# Shaping a minibinder's interface with RaiA

The target is the ribosome-associated translation inhibitor RaiA from the Patescibacteria group, possibly a single domain of it: MKINIKATNLELTEAIREYAEKKVSSLEKYFQESADDAVAYVEVAKTTMHHKQGDFFKAEVDINFHGQKYFAVCEKADLYASIDEAREQIERQLTAKKDKGDTMFRRGARSIKKMMKGLSDRNPFTSKY

The starting design is an 89-residue minibinder: MKFEELFKLAEKIYRNLMELAKNEKERKLVRRVYEYMLREVAEFAGYDDEESFEDLKEEFLGIFYFMLKLLFGGDEEEVFELYEKFLED

Computed backbone of the complex, before any changes:
């Protein structure tokens, strides 16, 4: 997976870069053998204009894979927590898609099994069709 | 018309699966699946209600997804992309 990181209104330290890369790279398993076809764009940002009230931090993750787009944005009082939540939101999108696929596959398999049994039971001599 | 919609769906599924079939064994399987779907549409015509229509439509879409995985052999994301493109007509 190619990971592009930018920072807005904060310094992109090596610690932040390594953490974001590690967290986003942990999603590679959902793309299996094709993970190198995925491109991630990550923005980390400080979003409050008033320092006296404490700062909020945005993490935005945008992953493009085979024409599919997975997008999450999270804003929390802690940048690392924002990165964690953004990654978790992408993971939920990926697993929901997999679960839907598994459901359709099982439904289709059941119908094919019924088809094979029905063809055996519906020979030309006994079919009412 | 629900009957016509189901018939058109079965035909569309057939055409898409035949484009993926790589040998005569797979083409024969796709033909058997198509014959099954057409038989189910004919039986539906006797009952023609909204619940039966939606159930059969979902069954046909499940069959299509199963056959995509069987014939295409790509990863989960690629199969799902083909499925979604099919839904868009």
């Amino acid at each position: 997976m190619k990971i592009n990181i930018k920072a807005t209104n904060l310094e992109l330290t090596e610690a932040i870069r390594e953490y974001a890369e590690k967290k986003v790279s942990s999603l590679e398993k959902y793309f299996q053998e094709s993970a190198d076809d995925a491109v991630a764009y990550v923005e980390v940002a400080k979003t409050t204009m008033h320092h006296k009230q404490g700062d909020f931090f945005k993490a935005e993750v945008d992953i493009n894979f085979h024409g599919q787009k997975y997008f999450a944005v999270c804003e929390k009082a802690d940048l690392y927590a924002s990165i964690d939540e953004a990654r978790e939101q992408i993971e939920r999108q990926l697993t929901a898609k997999k679960d839907k696929g598994d459901t359709m596959f099982r439904r289709g398999a059941r119908s094919i099994k019924k088809m094979m049994k029905g063809l055996s039971d519906r020979n030309p001599f006994t079919s009412k069709y | 018309m629900k009957f016509e919609e189901l018939f058109k769906l079965a035909e569309k599924i057939y055409r898409n699966l035949m484009e993926l079939a790589k040998n005569e064994k797979e083409r024969k399987l796709v033909r058997r699946v198509y014959e099954y779907m057409l038989r189910e549409v004919a039986e539906f015509a006797g009952y023609d209600d909204e619940e039966s229509f939606e159930d059969l439509k979902e069954e046909f879409l499940g069959i299509f997804y199963f056959m995509l995985k069987l014939l295409f052999g790509g990863d989960e994301e690629e199969v799902f992309e083909l499925y979604e493109k099919f839904l868009e007509d």

The binder's second and third helices lie along a helical stretch of the target from G101 to R122. Its fourth helix reaches the target's K97 and the strand and loop residues around F65, H66 and Y70. All structures and binding effects here come from computation, not experiment. Each mutant is compared with the reference, the best design so far.

## Along the target helix

The first mutant changes Y to A at position 36, E to F at 58 and E to F at 84. Y36 rests on the target's M115, E58 forms a salt bridge with its R107, and E84 has no stable partner. The modelled interface deteriorates sharply, and no reliable binding arrangement emerges. Lost packing and lost charge pairing are both plausible causes.

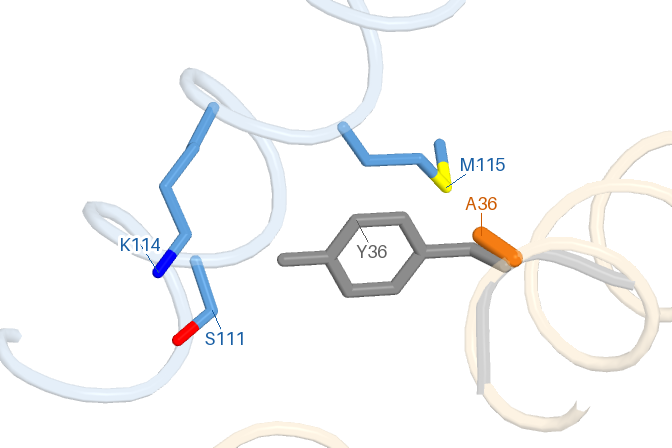
Y to A at position 36, overlaid on the earlier pose near target S111, K114 and M115, with the old side chain gray, the new one orange and target residues blue. Each close-up shows one of several predicted models, with close polar atoms joined by dashes; some don't hold up in repeat predictions, and the text doesn't count them.

Next come R to Y at position 39, F to V at 66 and F to K at 80. R39 lies against the target's similarly charged R122, F66 covers target F105, G108, A109 and I112, and F80 meets target K97, K100 and M104. This mutant scores far below the reference and cannot be placed with confidence. Valine probably leaves a gap, while the new lysine may be repelled by the target's lysines.

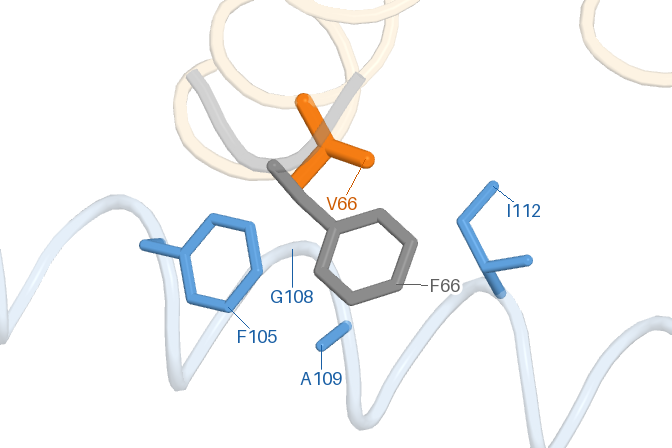
F to V at position 66, with target F105, G108, A109 and I112.

E to L at position 58 and F to L at 66 replace the partner of target R107 and the ring over target G108. Binding is predicted to weaken greatly, and the pose is uncertain. Leucine offers neither a charge nor a flat face, and either loss could matter.

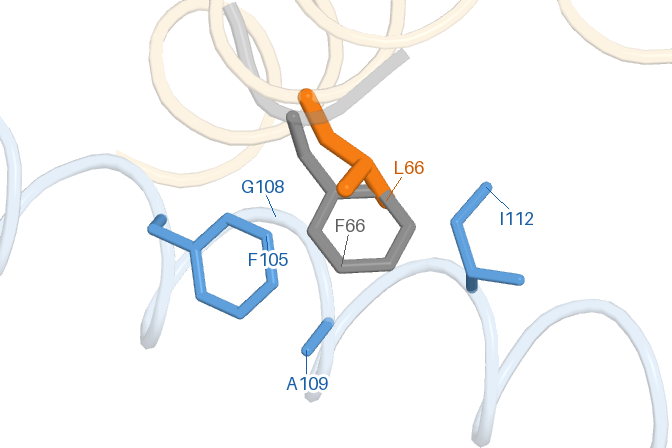
F to L at position 66, beside target F105, G108, A109 and I112.

## The flanks of the site

One mutant combines I to Q at position 63, E to K at 77 and E to Q at 84. I63 touches target S111, and E84 lacks a lasting contact. E77 leans on target F65, hydrogen-bonds to Y70 and pairs with K97. The combination comes out far behind in the prediction, with no dependable pose. Reversing the charge beside K97 is a likely contributor.

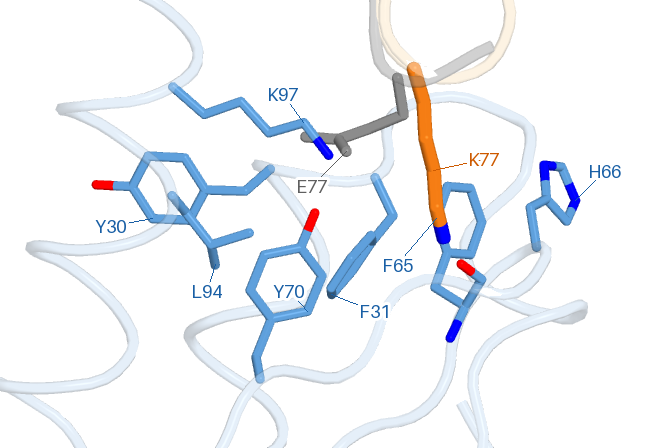
E to K at position 77, overlaid on the earlier pose near target F65, Y70 and K97.

Y to M at position 36 accompanies D to Q at 75. The tyrosine contacts target M115, and the aspartate hydrogen-bonds to target S34. This mutant is predicted to bind more weakly. Its placement is too uncertain for contacts to explain why.

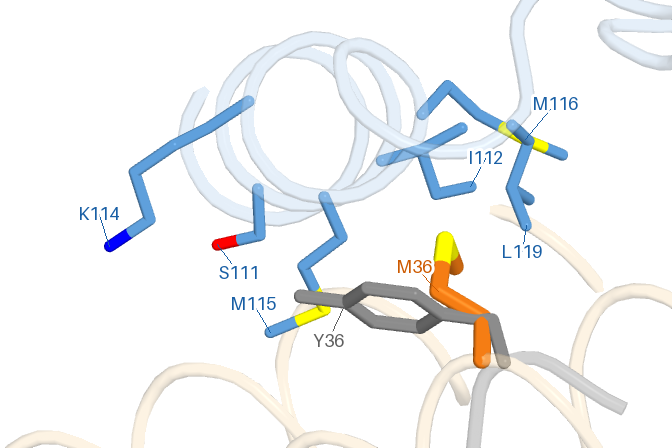
Y to M at position 36, near target K114, M115 and M116.

E to Y at position 76 is paired with E to D at 84. E76 sits near the target's D102, another negative charge, while E84 holds nothing steadily. The modelled interface improves greatly, and both edits enter the reference. Y76 packs against target K97 and K98, D84 grazes Q68 and K97, and the binder's D75 now touches and hydrogen-bonds to target H66. Trading repulsion for a ring against lysine chains could explain the gain, though neither edit is tested alone.

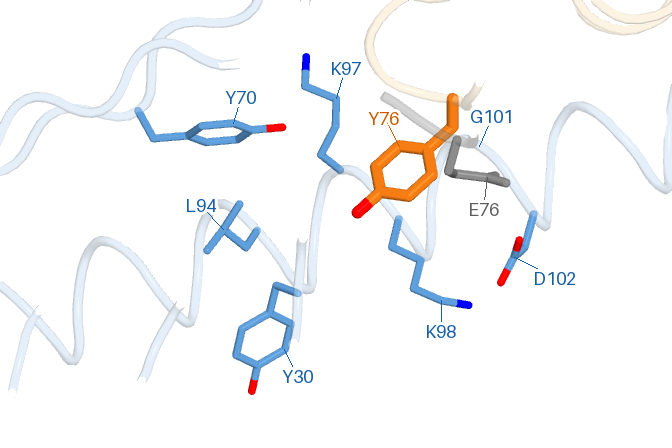
E to Y at position 76, with target K97, K98 and D102.

## The aromatic patch and the H66 loop

F to W at position 66 enlarges the ring that lies on target F105, G108, A109 and I112. The mutant scores below the reference. Tryptophan reaches the same residues, but the binder's D75 stops packing on target H66. The larger ring may nudge the binder out of position.

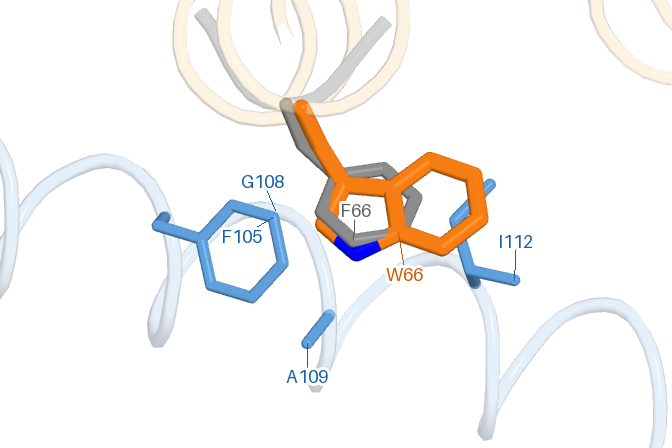
F to W at position 66, against target F105, G108, A109 and I112.

E to N at position 81 alters a residue resting on target G67. This edit is predicted to strengthen binding and is carried forward. N81 keeps that contact, while the distant binder residue Y36 gains packing and a hydrogen bond with target K114. A shorter, neutral side chain may sit more easily against the loop, but the local contacts do not explain the gain.

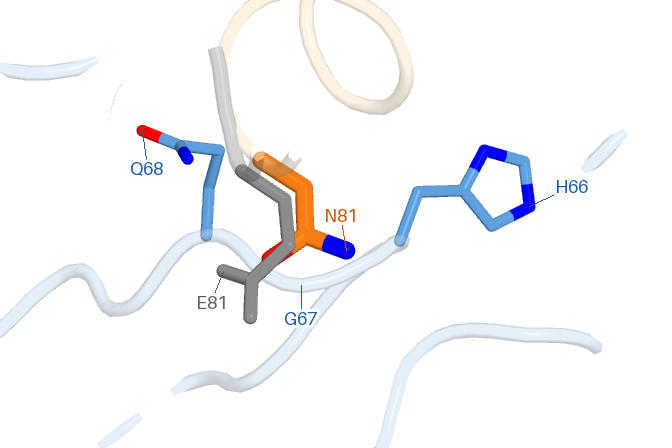
E to N at position 81, beside target H66, G67 and Q68.

## The M115 surface

Y to V at position 36 removes the ring that touches target K114 and M115. The prediction is essentially unchanged, so the reference keeps tyrosine. V36 meets target M115, M116 and L119. The binder's R32, R39 and E40 also gain packing there, while its V33 loses M115. New contacts apparently offset the old, suggesting that this position does not require a ring.

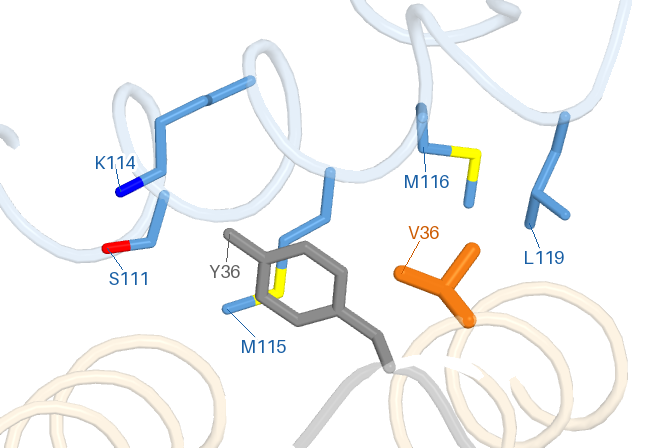
Y to V at position 36, with target K114, M115, M116 and L119.

## Around M104, R107 and H66

E to L at position 58 now joins F to M at 80. E58 pairs with target R107, and F80 spans target Q68, K97, K100, G101 and M104. The mutant is predicted to bind much more weakly. L58 touches R107 without a salt bridge, M80 retains only K97 and K100, and the binder's D75 loses its hydrogen bond to target H66. New contacts from the binder's E77 and N81 seem unable to make up for these losses.

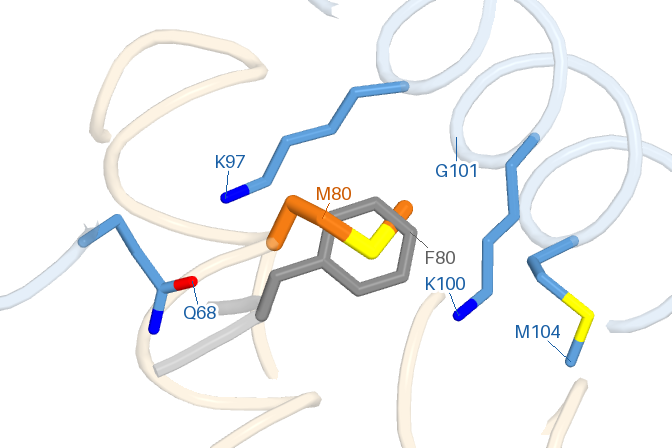
F to M at position 80, among target Q68, K97, K100, G101 and M104.

D to N at position 75 neutralizes the residue that hydrogen-bonds to target H66. The modelled interface deteriorates markedly. N75 merely brushes target F31 through S34 and F65. Despite some new contacts elsewhere, the binder's E77 and F80 both lose target Q68. Since asparagine is nearly the same size as aspartate, the charged carboxylate probably helps hold this edge in place.

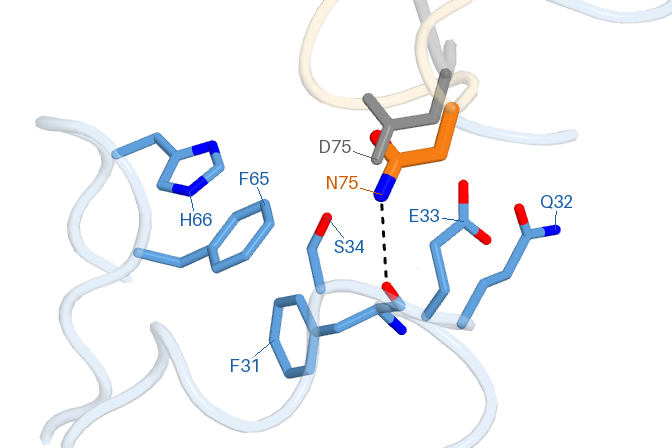
D to N at position 75, near target F31, S34, F65 and H66.

Another mutant carries Y to F at position 36, F to E at 44 and G to T at 62. Y36 packs on target K114 and M115 and hydrogen-bonds to K114. F44 has no regular partner, and G62 scarcely reaches target M104 and G108. The mutant comes out ahead in the prediction and becomes the reference. F36 keeps the packing without the hydrogen bond, E44 remains uninvolved, and T62 settles against M104 and R107. The binder's V33 and E58 add packing on target I112 and R107, respectively. Threonine may fill space that glycine leaves empty, but its contribution is not isolated.

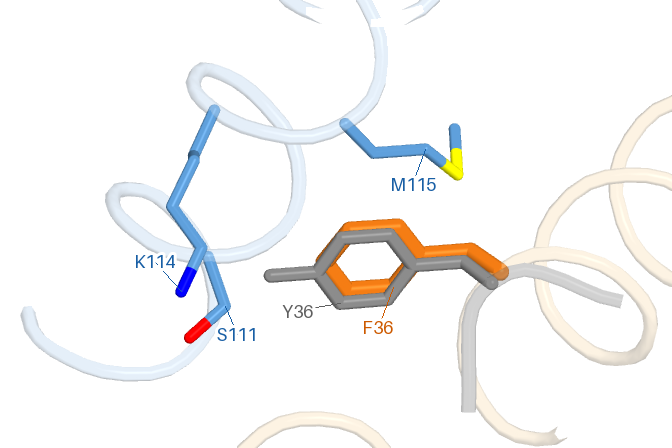
Y to F at position 36, with target S111, K114 and M115.

## Polar contacts across the interface

E to L at position 58, E to D at 59 and E to M at 77 arrive together. E58 pairs with target R107, E59 bonds to target S111 and K114, and E77 packs on target F65, Q68 and Y70, hydrogen-bonding to the last. The result scores far below the reference, without a trustworthy pose. Removing or shortening these acidic side chains may disrupt several attachments at once.

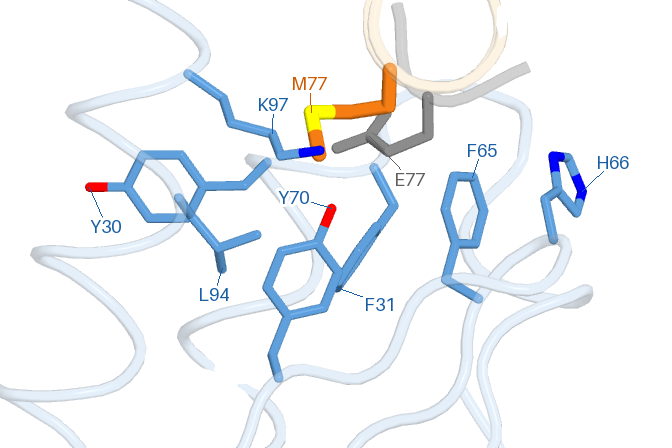
E to M at position 77, near target F65, H66, Y70 and K97.

F to Y at position 36 and T to G at 62 restore earlier residues, alongside D to N at 75. In the reference, F36 touches target K114 and M115, T62 touches M104 and R107, and D75 bonds to H66. These edits are predicted to weaken binding substantially. Y36 keeps only M115, G62 hardly reaches the target, and N75 bonds instead to target S34 and the F31 backbone. The edit at 75 is costly on its own, so the reversions need not be responsible.

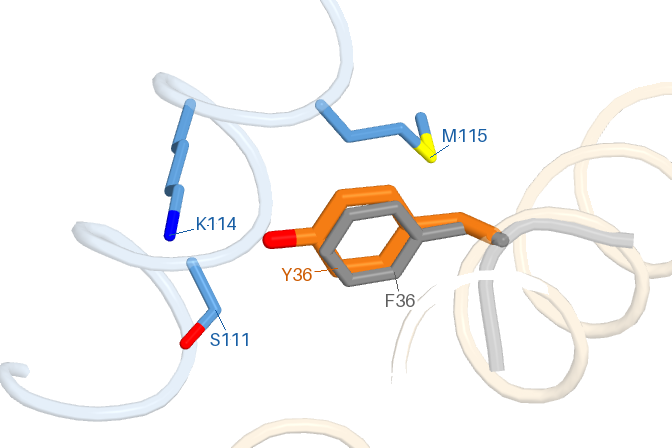
F to Y at position 36, beside target S111, K114 and M115.

F to Y at position 36 recurs with Y to R at 47 and E to M at 77. F36 lies on target K114 and M115, Y47 has no consistent contact, and E77 sits against target F65, Q68 and Y70. The mutant falls behind in the prediction. Y36 loses K114, R47 finds no partner, and M77 packs on target F31, F65 and Y70. The missing hydrogen bond to Y70 may contribute, even though the binder's D84 gains a salt bridge with target K97.

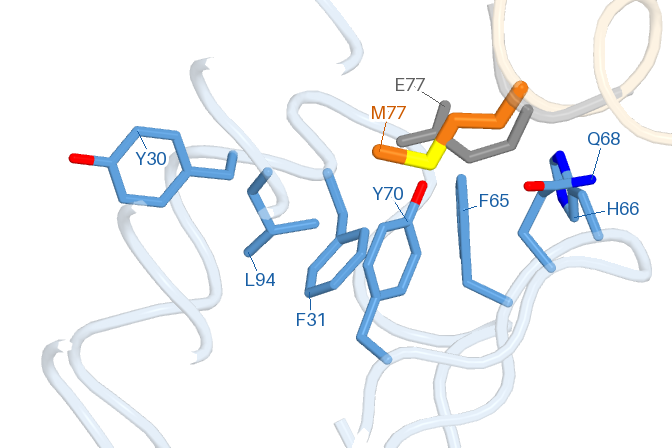
E to M at position 77, among target F31, F65 and Y70.

E to L at position 58 is combined with D to Q at 89. E58 packs and pairs with target R107, whereas the terminal D89 makes no persistent contact. Predicted binding is far weaker, and the pose is unresolved. With position 89 outside the interface, the lost salt bridge is the likelier cause.

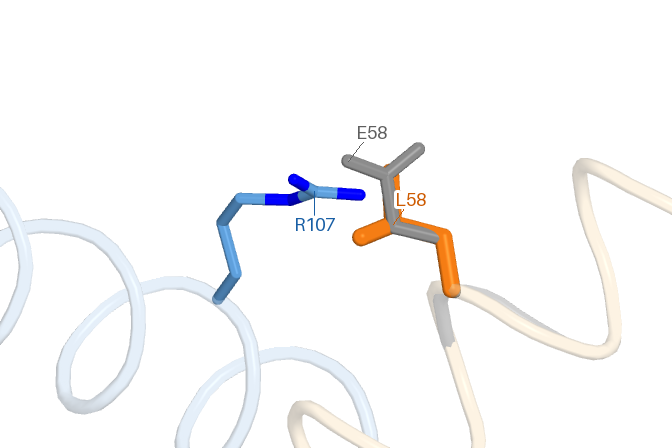
E to L at position 58, overlaid on the earlier pose beside target R107.

## The K98 to F105 surface

This mutant changes Y to A at position 65, Y to H at 76 and D to N at 84. Y65 covers target G101, M104 and F105, Y76 rests on K98, and D84 hydrogen-bonds to Q68. It scores well below the reference, and no convincing pose is found. The large drop may reflect the lost aromatic packing, though the edits cannot be separated.

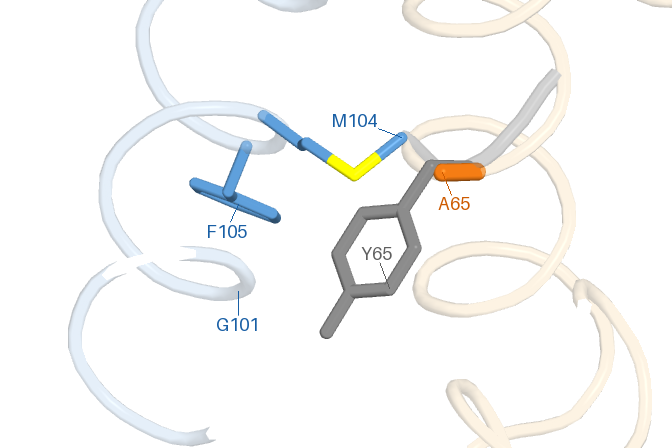
Y to A at position 65, overlaid on the earlier pose near target G101, M104 and F105.

## What the RaiA surface favors

The best design overall carries F36, E44, T62, Y76, N81 and D84. It scores far above the start, with a confidently modelled interface: MKFEELFKLAEKIYRNLMELAKNEKERKLVRRVYEFMLREVAEEAGYDDEESFEDLKEEFLTIFYFMLKLLFGGDYEEVFNLYDKFLED

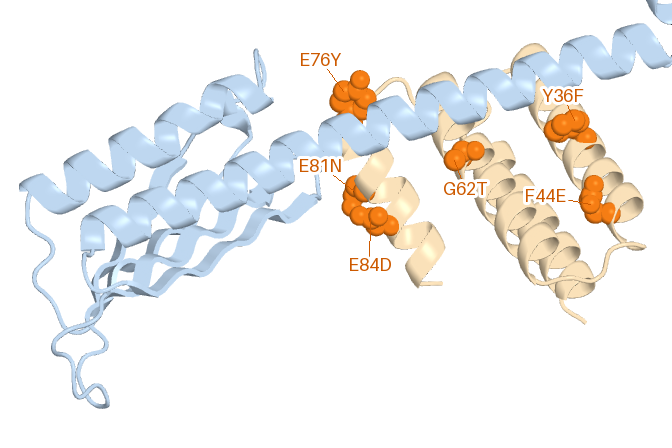
The final complex, with the target pale blue, the binder pale orange and side chains that differ from the start shown as orange spheres.

The predictions favor an aromatic center, with the binder's Y65, F66 and F80 covering the target helix from K97 to I112. Phenylalanine suits position 66 better than tryptophan, and smaller replacements appear only in mutants that fare poorly. They also favor T62 against target M104 and R107, and Y76 against K98, although both arrive with other edits. Binder position 36 accommodates nonpolar packing on target M115 from either a ring or valine.

Around this center, the predictions favor acidic binder residues: E58 for target R107, E59 for S111 and K114, D75 for H66, and E77 for Y70. Single edits support aspartate at 75 and asparagine at 81, while the evidence for those glutamates comes from combinations. The changes to avoid are neutralizing D75, stripping the charge from E58, shrinking the central rings, and placing like charges beside target K97 or D102.